# Side-chain swaps in a nanobody against SecB

The target is the protein-export protein SecB from Fokinia.

Target sequence: MENSDKATSSLEGQQVPVLEVQFQFLKDLSFESNGHYISSESPIQQDIRVSFDVNVVVFDVRNTYDVVLNCKVESMFKEQLVFVVELQYCARITIAEHVSEQDREIMLFVTTPTLLFPYVRNIVSDVACLGSYPVLLLAPFDFAALYARKKSE

Starting nanobody, numbered sequentially along the chain: QVQLQESGGGSVQAGGSLRLSCVASGSPYVLYRMDWYRQAPGKQRELVAGIRMGGDANYGDFVKGRFTISRDNAKNTVYLQMDSLKPEDTAVYYCAAIDTPFSDDDEDYWGHGTQVTVSS

A model of the two together, with the target as the first chain:
Amino acid sequence: MENSDKATSSLEGQQVPVLEVQFQFLKDLSFESNGHYISSESPIQQDIRVSFDVNVVVFDVRNTYDVVLNCKVESMFKEQLVFVVELQYCARITIAEHVSEQDREIMLFVTTPTLLFPYVRNIVSDVACLGSYPVLLLAPFDFAALYARKKSE
Amino acid sequence: QVQLQESGGGSVQAGGSLRLSCVASGSPYVLYRMDWYRQAPGKQRELVAGIRMGGDANYGDFVKGRFTISRDNAKNTVYLQMDSLKPEDTAVYYCAAIDTPFSDDDEDYWGHGTQVTVSS
């Protein structure tokens, strides 16, 4: 069987990708800013707290999913909320028919969120800027490590 | 709001079989892990079986190959095929679920339970 393995690229053409993003979009975004009403101490030292979550929709059309990356960013100063950003960023993807259910789970909860993270990082940075706060660049998040830890629990 | 609804419980003679179902509704999201628990009167609730979206399943020690868990991700439904039933299996069986692998909780949702009674 010539194509028993993962899809590979070549100079002459490409086989159908194992994972394909059909399209992606911002599903929900909220921003609340309070930092400009907090104490006149200067500079304000912000404590940034970030959390992620991932949800998946399975469609009637075989091998089609929406992966929703949820992100919450809270900026705190002396127990007061400076700002909060909450967003949901979504990709509609297809996964090749031959992929095992175990590998699909990884593609849905690790691979796809990892692909979406840079877009979420950029949106958070832009929103912080719109709020007249210092540049905020989210550190890389290791979805694979968190997934592996939860699986062993 | 996710709601879990069990069905398929009932009375059966020892050695018989039952098939339990649990349907999740109220959300478009697939549940990362769906579990069956049981609780007999006066006893603590105990895990019977669990299954992840990818199909990996685990079973409580007392099952000893008699029960099989499966799921249909498109229907957000989990099944428990119970064979070779014993009077000791008499309990209320509960469906439970976790939304995502990143949840801090052991279980995010619980069903109302379905009674299984096995007579000798």

All structures and binding effects described here are inferred by computation, and none has been measured.

## Step 1: Gly54 and Pro101

The nanobody takes leucine in place of Gly54 in CDR2 and phenylalanine in place of Pro101 in CDR3. The glycine backbone hydrogen-bonds to target Glu105, and the proline rests against target Phe109 and Tyr147.

Computed binding goes down, so the starting design stays. Leu54 reaches target Arg104 and Leu108 but gives up the hydrogen bond. Phe101 keeps the proline's partners and adds target Lys150, while binder Tyr32 loses target Tyr147. Either larger side chain may disturb the surrounding fit.

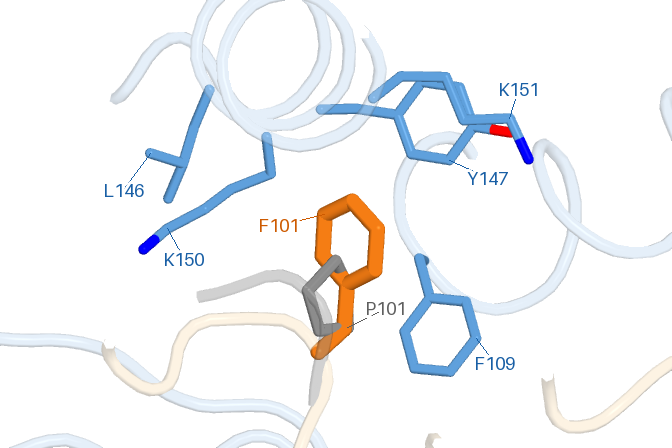
Phenylalanine in place of Pro101 near target Phe109, Tyr147 and Lys150, with the old side chain gray, the new one orange and target residues blue. Dashes in these pictures mark polar contacts in a single prediction; some don't hold up in repeat predictions, and the text doesn't count them.

## Step 2: Arg52

The swap is phenylalanine in place of Arg52 in CDR2. The arginine forms a salt bridge with target Glu105 but also lies near the positive charge of target Lys151.

This is expected to enhance affinity, and the variant becomes the best design so far. Binder Phe52 lies against target Lys151, which now forms a salt bridge with binder Asp56. Relief of charge repulsion and the new pairing probably outweigh losing the arginine's salt bridge and binder Tyr32's hydrogen bond to target Glu105.

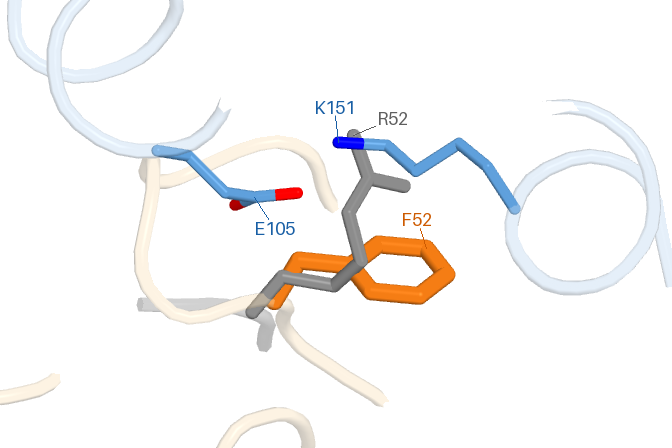
Phenylalanine in place of Arg52, with target Glu105 and Lys151.

## Step 3: Tyr29 and Thr100

This step puts histidine in place of Tyr29 in CDR1 and tyrosine in place of Thr100 in CDR3. Tyr29 lies over Asn55 and Val57 on a target strand, while Thr100 hydrogen-bonds to that strand's Asp53 and the backbone of its Val54.

The variant badly underperforms in silico and is dropped. It cannot be placed reliably on the target, so no contacts explain the result, though tyrosine may be too large to reproduce threonine's bonds.

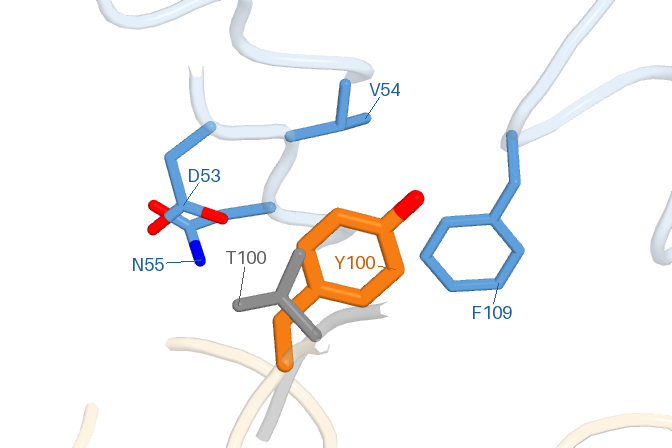
Tyrosine in place of Thr100, beside target Asp53, Val54 and Asn55.

## Step 4: Phe52 and Asp56

CDR2 receives leucine in place of Phe52 and glutamine in place of Asp56. Both old residues touch target Lys151, the aspartate through a salt bridge, and Asp56 also meets target Gln102.

The modelled interface deteriorates, and neither swap is kept. Leu52 only grazes target Glu105, and Gln56 hardly reaches target Lys151. The lost salt bridge is a likely cause, since glutamine carries no charge.

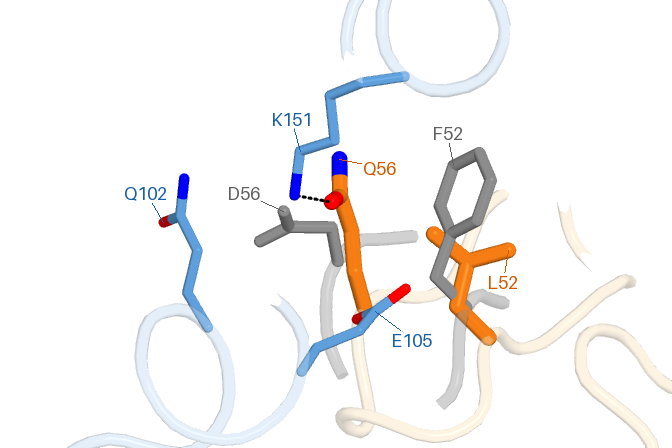
Leucine in place of Phe52 and glutamine in place of Asp56, with target Gln102, Glu105 and Lys151.

## Step 5: Tyr32 and Phe102

The swaps are arginine in place of Tyr32 in CDR1 and tryptophan in place of Phe102 in CDR3. Tyr32 touches target Glu105, Phe109 and Tyr147. Phe102 sits among the hydrophobic target residues Val54, Phe109, Phe143 and Leu146.

Computed binding goes down sharply, and the pair is discarded. Arg32 pairs with target Glu153 and bonds to the backbone of target Lys150, close to that lysine's like charge. Trp102 makes a backbone hydrogen bond with target Val54 and touches target Phe109, Tyr147 and Lys150, leaving Phe143 and Leu146. The new polar contacts seem a poor trade for the original aromatic packing.

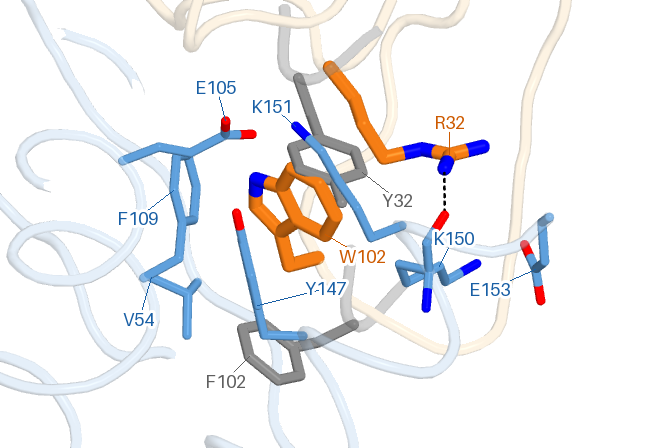
Arginine in place of Tyr32 and tryptophan in place of Phe102, with target Phe109, Tyr147, Lys150 and Glu153.

## Step 6: Tyr32 and Phe52

Arginine in place of Tyr32 now comes with leucine in place of binder Phe52. The tyrosine contacts target Glu105, Phe109 and Tyr147, and the phenylalanine contacts target Lys151.

The pair is expected to reduce affinity greatly and is set aside. No dependable binding arrangement emerges. Arg32 is shared with step 5, suggesting that a charge suits this aromatic patch poorly, although neither step isolates it.

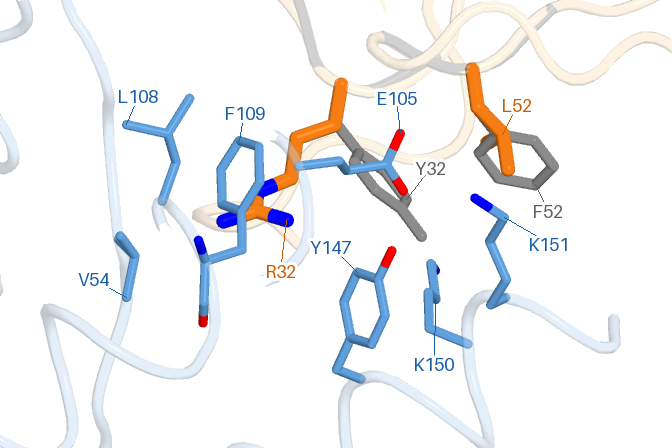
Arginine in place of Tyr32 and leucine in place of Phe52, overlaid on the earlier design's pose near target Glu105, Phe109 and Lys151.

## Step 7: Gly54

The single swap is valine in place of Gly54, whose backbone hydrogen-bonds to target Glu105.

Valine underperforms in silico, so glycine stays. The new side chain touches target Glu101 and Glu105, but the backbone bond disappears. Binder Tyr32 regains a hydrogen bond to target Glu105 and loses target Tyr147. As with leucine in step 1, added bulk may keep the loop backbone from approaching the target helix.

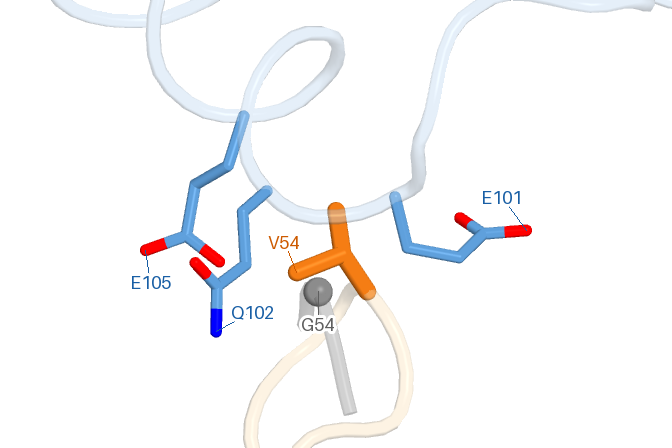
Valine in place of Gly54, with target Glu101, Gln102 and Glu105.

## Step 8: Tyr29 and Thr100

The binder gets asparagine in place of both Tyr29 and Thr100. The tyrosine covers target Asn55 and Val57, and the threonine bonds to target Asp53 and Val54.

Computed binding is essentially unchanged, and the step 2 design stays. Asn100 preserves both hydrogen bonds, while Asn29 only brushes the strand. Binder Pro28 gains a backbone bond with target Val58, but binder Met53 and Phe102 lose target Phe109. Gains and losses appear to cancel.

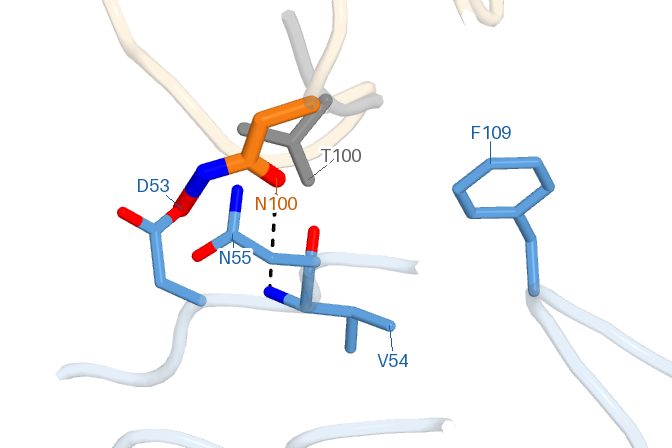
Asparagine in place of Thr100, with target Asp53, Val54 and Asn55.

## Step 9: Phe52 and Pro101

Next the binder carries isoleucine in place of Phe52 and arginine in place of Pro101. The phenylalanine leans on target Lys151, and the proline on target Phe109, Tyr147 and Lys150.

The modelled interface deteriorates severely, and both swaps are dropped. The complex is too uncertain to show contacts. One possibility is that arginine loses proline's compact fit while bringing a positive charge toward target Lys150.

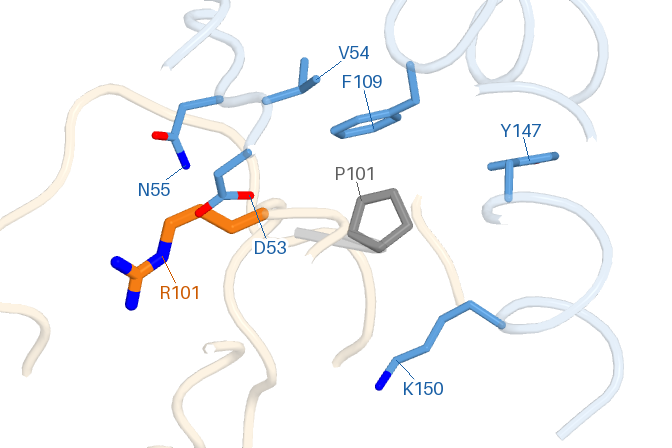
Arginine in place of Pro101, overlaid on the earlier design's pose near target Phe109, Tyr147 and Lys150.

## Step 10: Tyr29 and Phe102

This variant has phenylalanine in place of Tyr29 and proline in place of Phe102. Tyr29 meets target Asn55 and Val57, while Phe102 meets target Val54, Phe109, Phe143 and Leu146.

Computed binding goes down steeply, and the variant is discarded. No trustworthy placement is found. Proline is the likelier cause, because it removes a well-packed aromatic ring and constrains the backbone, whereas the other swap removes only a hydroxyl.

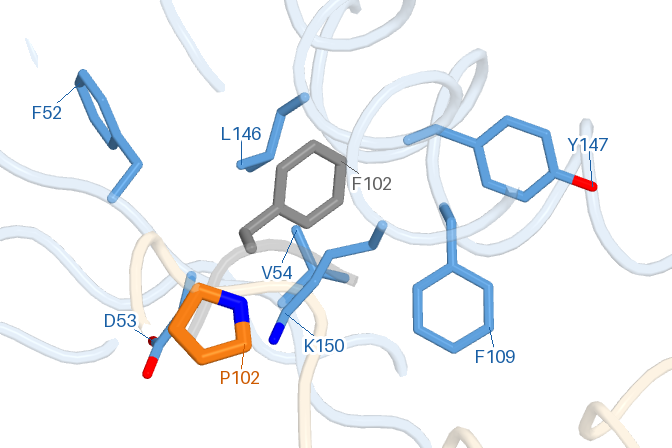
Proline in place of Phe102, with target Val54, Phe109, Leu146 and Tyr147.

## Step 11: Tyr32 and Thr100

The swaps are glutamate in place of Tyr32 and valine in place of Thr100. Tyr32 sits against target Glu105, Phe109 and Tyr147, and Thr100 bonds to target Asp53 and Val54.

Together they are expected to reduce affinity, so neither is kept. Glu32 retains target Phe109 and forms a salt bridge with target Lys150, but approaches the like-charged target Asp53. Val100 makes no stable contact, probably because it has threonine's shape without the hydroxyl. Binder Pro101 also loses both aromatic partners.

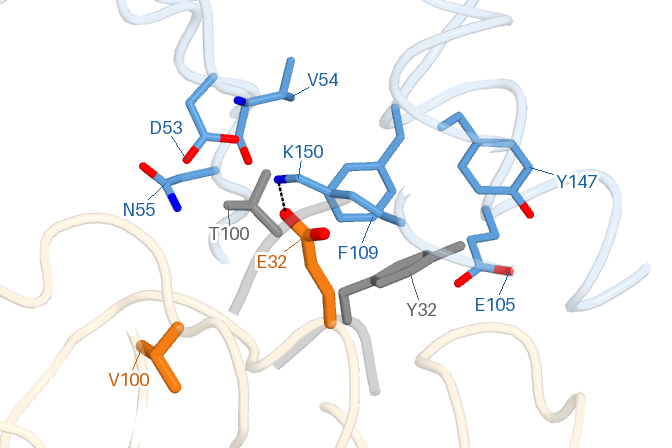
Glutamate in place of Tyr32 and valine in place of Thr100, with target Asp53, Phe109 and Lys150.

## Step 12: Tyr32 and Pro101

Here arginine in place of Tyr32 joins glutamate in place of Pro101. Both old residues touch target Phe109 and Tyr147.

The combination underperforms in silico by a wide margin and is set aside. Its position on the target is unresolved, but charged side chains are plausibly poor substitutes for rings against this aromatic surface.

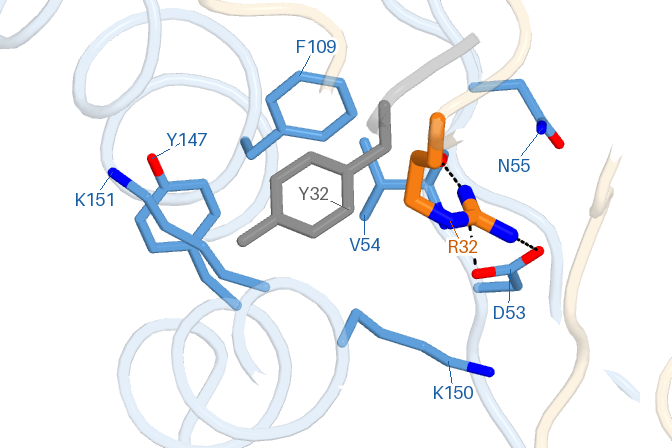
Arginine in place of Tyr32, with target Phe109, Tyr147 and Lys150.

## Step 13: Tyr29 and Pro101

Glutamine in place of Tyr29 accompanies glutamate in place of Pro101. The tyrosine contacts target Asn55 and Val57, and the proline contacts target Phe109, Tyr147 and Lys150.

Computed binding goes far down, leaving the step 2 design as the best design so far. Again there is no reliable complex to inspect. Since position 29 accepts an amide in step 8, suspicion falls mainly on Glu101.

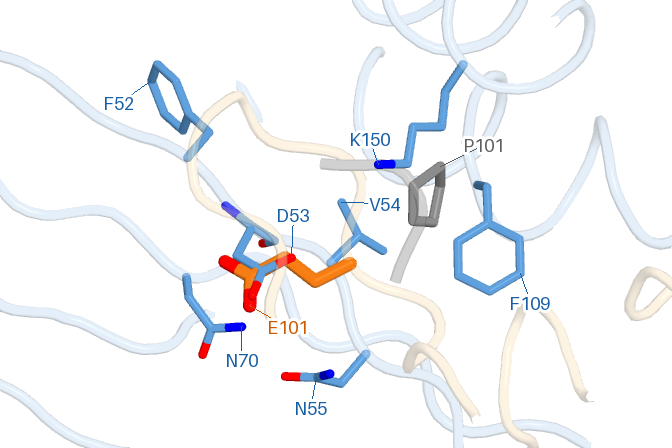
Glutamate in place of Pro101, overlaid on the earlier design's pose near target Asp53, Phe109 and Lys150.

## Step 14: Thr100 and Phe102

CDR3 receives serine in place of Thr100 and tyrosine in place of Phe102. The threonine bonds to target Asp53 and Val54, and the phenylalanine nestles among target Val54, Phe109, Phe143 and Leu146.

The modelled interface improves, and both swaps carry forward. Ser100 keeps both hydrogen bonds. Tyr102 still touches target Val54, Phe143 and Leu146, adds target Asp53 and Tyr147, and hydrogen-bonds to the backbone of target Phe109. Binder Pro28 gains a backbone bond with target Val58, and binder Val30 reaches target Tyr65 and Phe109. The added hydroxyl may anchor the ring, though its effect cannot be separated from serine's.

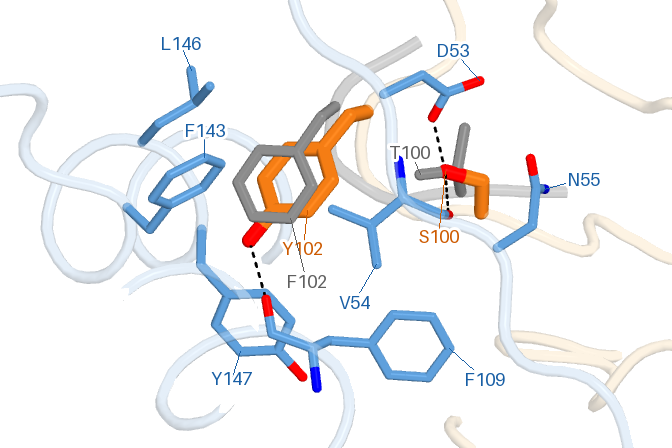
Serine in place of Thr100 and tyrosine in place of Phe102, with target Asp53, Val54, Phe109, Phe143 and Leu146.

## Step 15: Tyr32 and Ser100

This step puts methionine in place of Tyr32 and leucine in place of Ser100. The tyrosine touches target Glu105, Phe109 and Tyr147, and the serine bonds to target Asp53 and Val54.

Computed binding goes down, so the step 14 design stays. Met32 keeps the aromatic partners but loses target Glu105. Leu100 merely skims target Lys150, and the recent gains at binder Pro28 and Val30 vanish. Leucine's inability to form side-chain hydrogen bonds probably contributes.

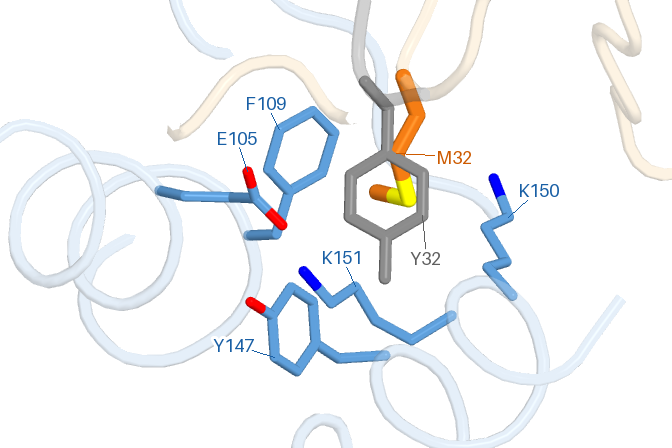
Methionine in place of Tyr32, with target Glu105, Phe109 and Tyr147.

## Step 16: Phe52 and Met53

CDR2 takes leucine in place of both Phe52 and Met53. The phenylalanine contacts target Lys151, and the methionine lies along target Arg104, Glu105 and Leu108.

The variant outperforms the best design so far in silico and is kept. Leu52 maintains contact with target Lys151, while Leu53 touches only target Glu105. These contacts do not explain the gain. Leu52 also appears in steps 4 and 6, so its partner swaps may account for those losses.

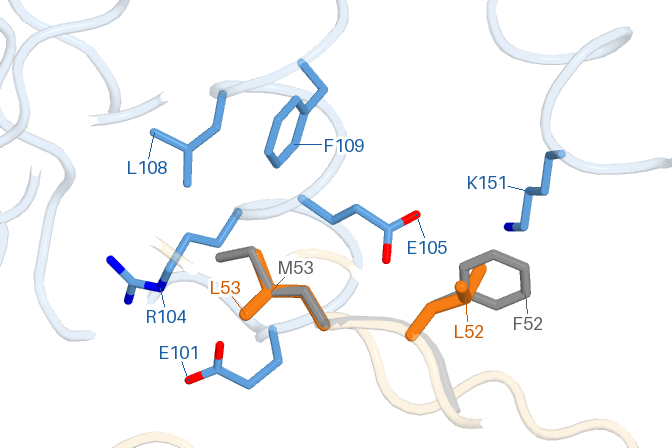
Leucine in place of both Phe52 and Met53, with target Arg104, Glu105, Leu108 and Lys151.

## The resulting design and what SecB wants

The step 16 design is the best overall. It carries Leu52, Leu53, Ser100 and Tyr102, has a confidently predicted interface, and far outperforms the start in silico.

Final sequence: QVQLQESGGGSVQAGGSLRLSCVASGSPYVLYRMDWYRQAPGKQRELVAGILLGGDANYGDFVKGRFTISRDNAKNTVYLQMDSLKPEDTAVYYCAAIDSPYSDDDEDYWGHGTQVTVSS

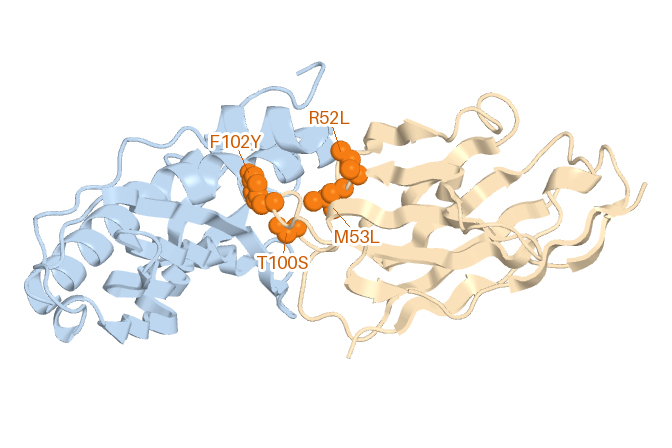
The whole final complex, with the target pale blue, the binder pale orange and side chains that differ from the start as orange spheres.

The predictions favor a binder that hydrogen-bonds along the target strand and covers the neighbouring helices. On the strand, binder Pro28 and Val30 pair backbone to backbone with target Val58 and Val56. Binder position 100 does best with a small polar side chain that bonds to target Asp53 and Val54, while position 29 appears more tolerant.

Around target Phe109 and Tyr147, the predictions favor uncharged rings: binder Tyr32, Pro101 and Tyr102, the last combining hydrophobic packing with a hydrogen bond. In CDR2, they favor a neutral hydrophobic residue at 52 and aspartate at 56 beside target Lys151, with leucine at 53 and glycine at 54 against target Glu105.

They argue against positive charge at binder position 52 and bulk at 54. Less certainly, because the evidence comes from paired swaps, they also disfavor charges at 32 or 101, hydrophobic or aromatic side chains at 100, proline or tryptophan at 102, and removing the charge at 56.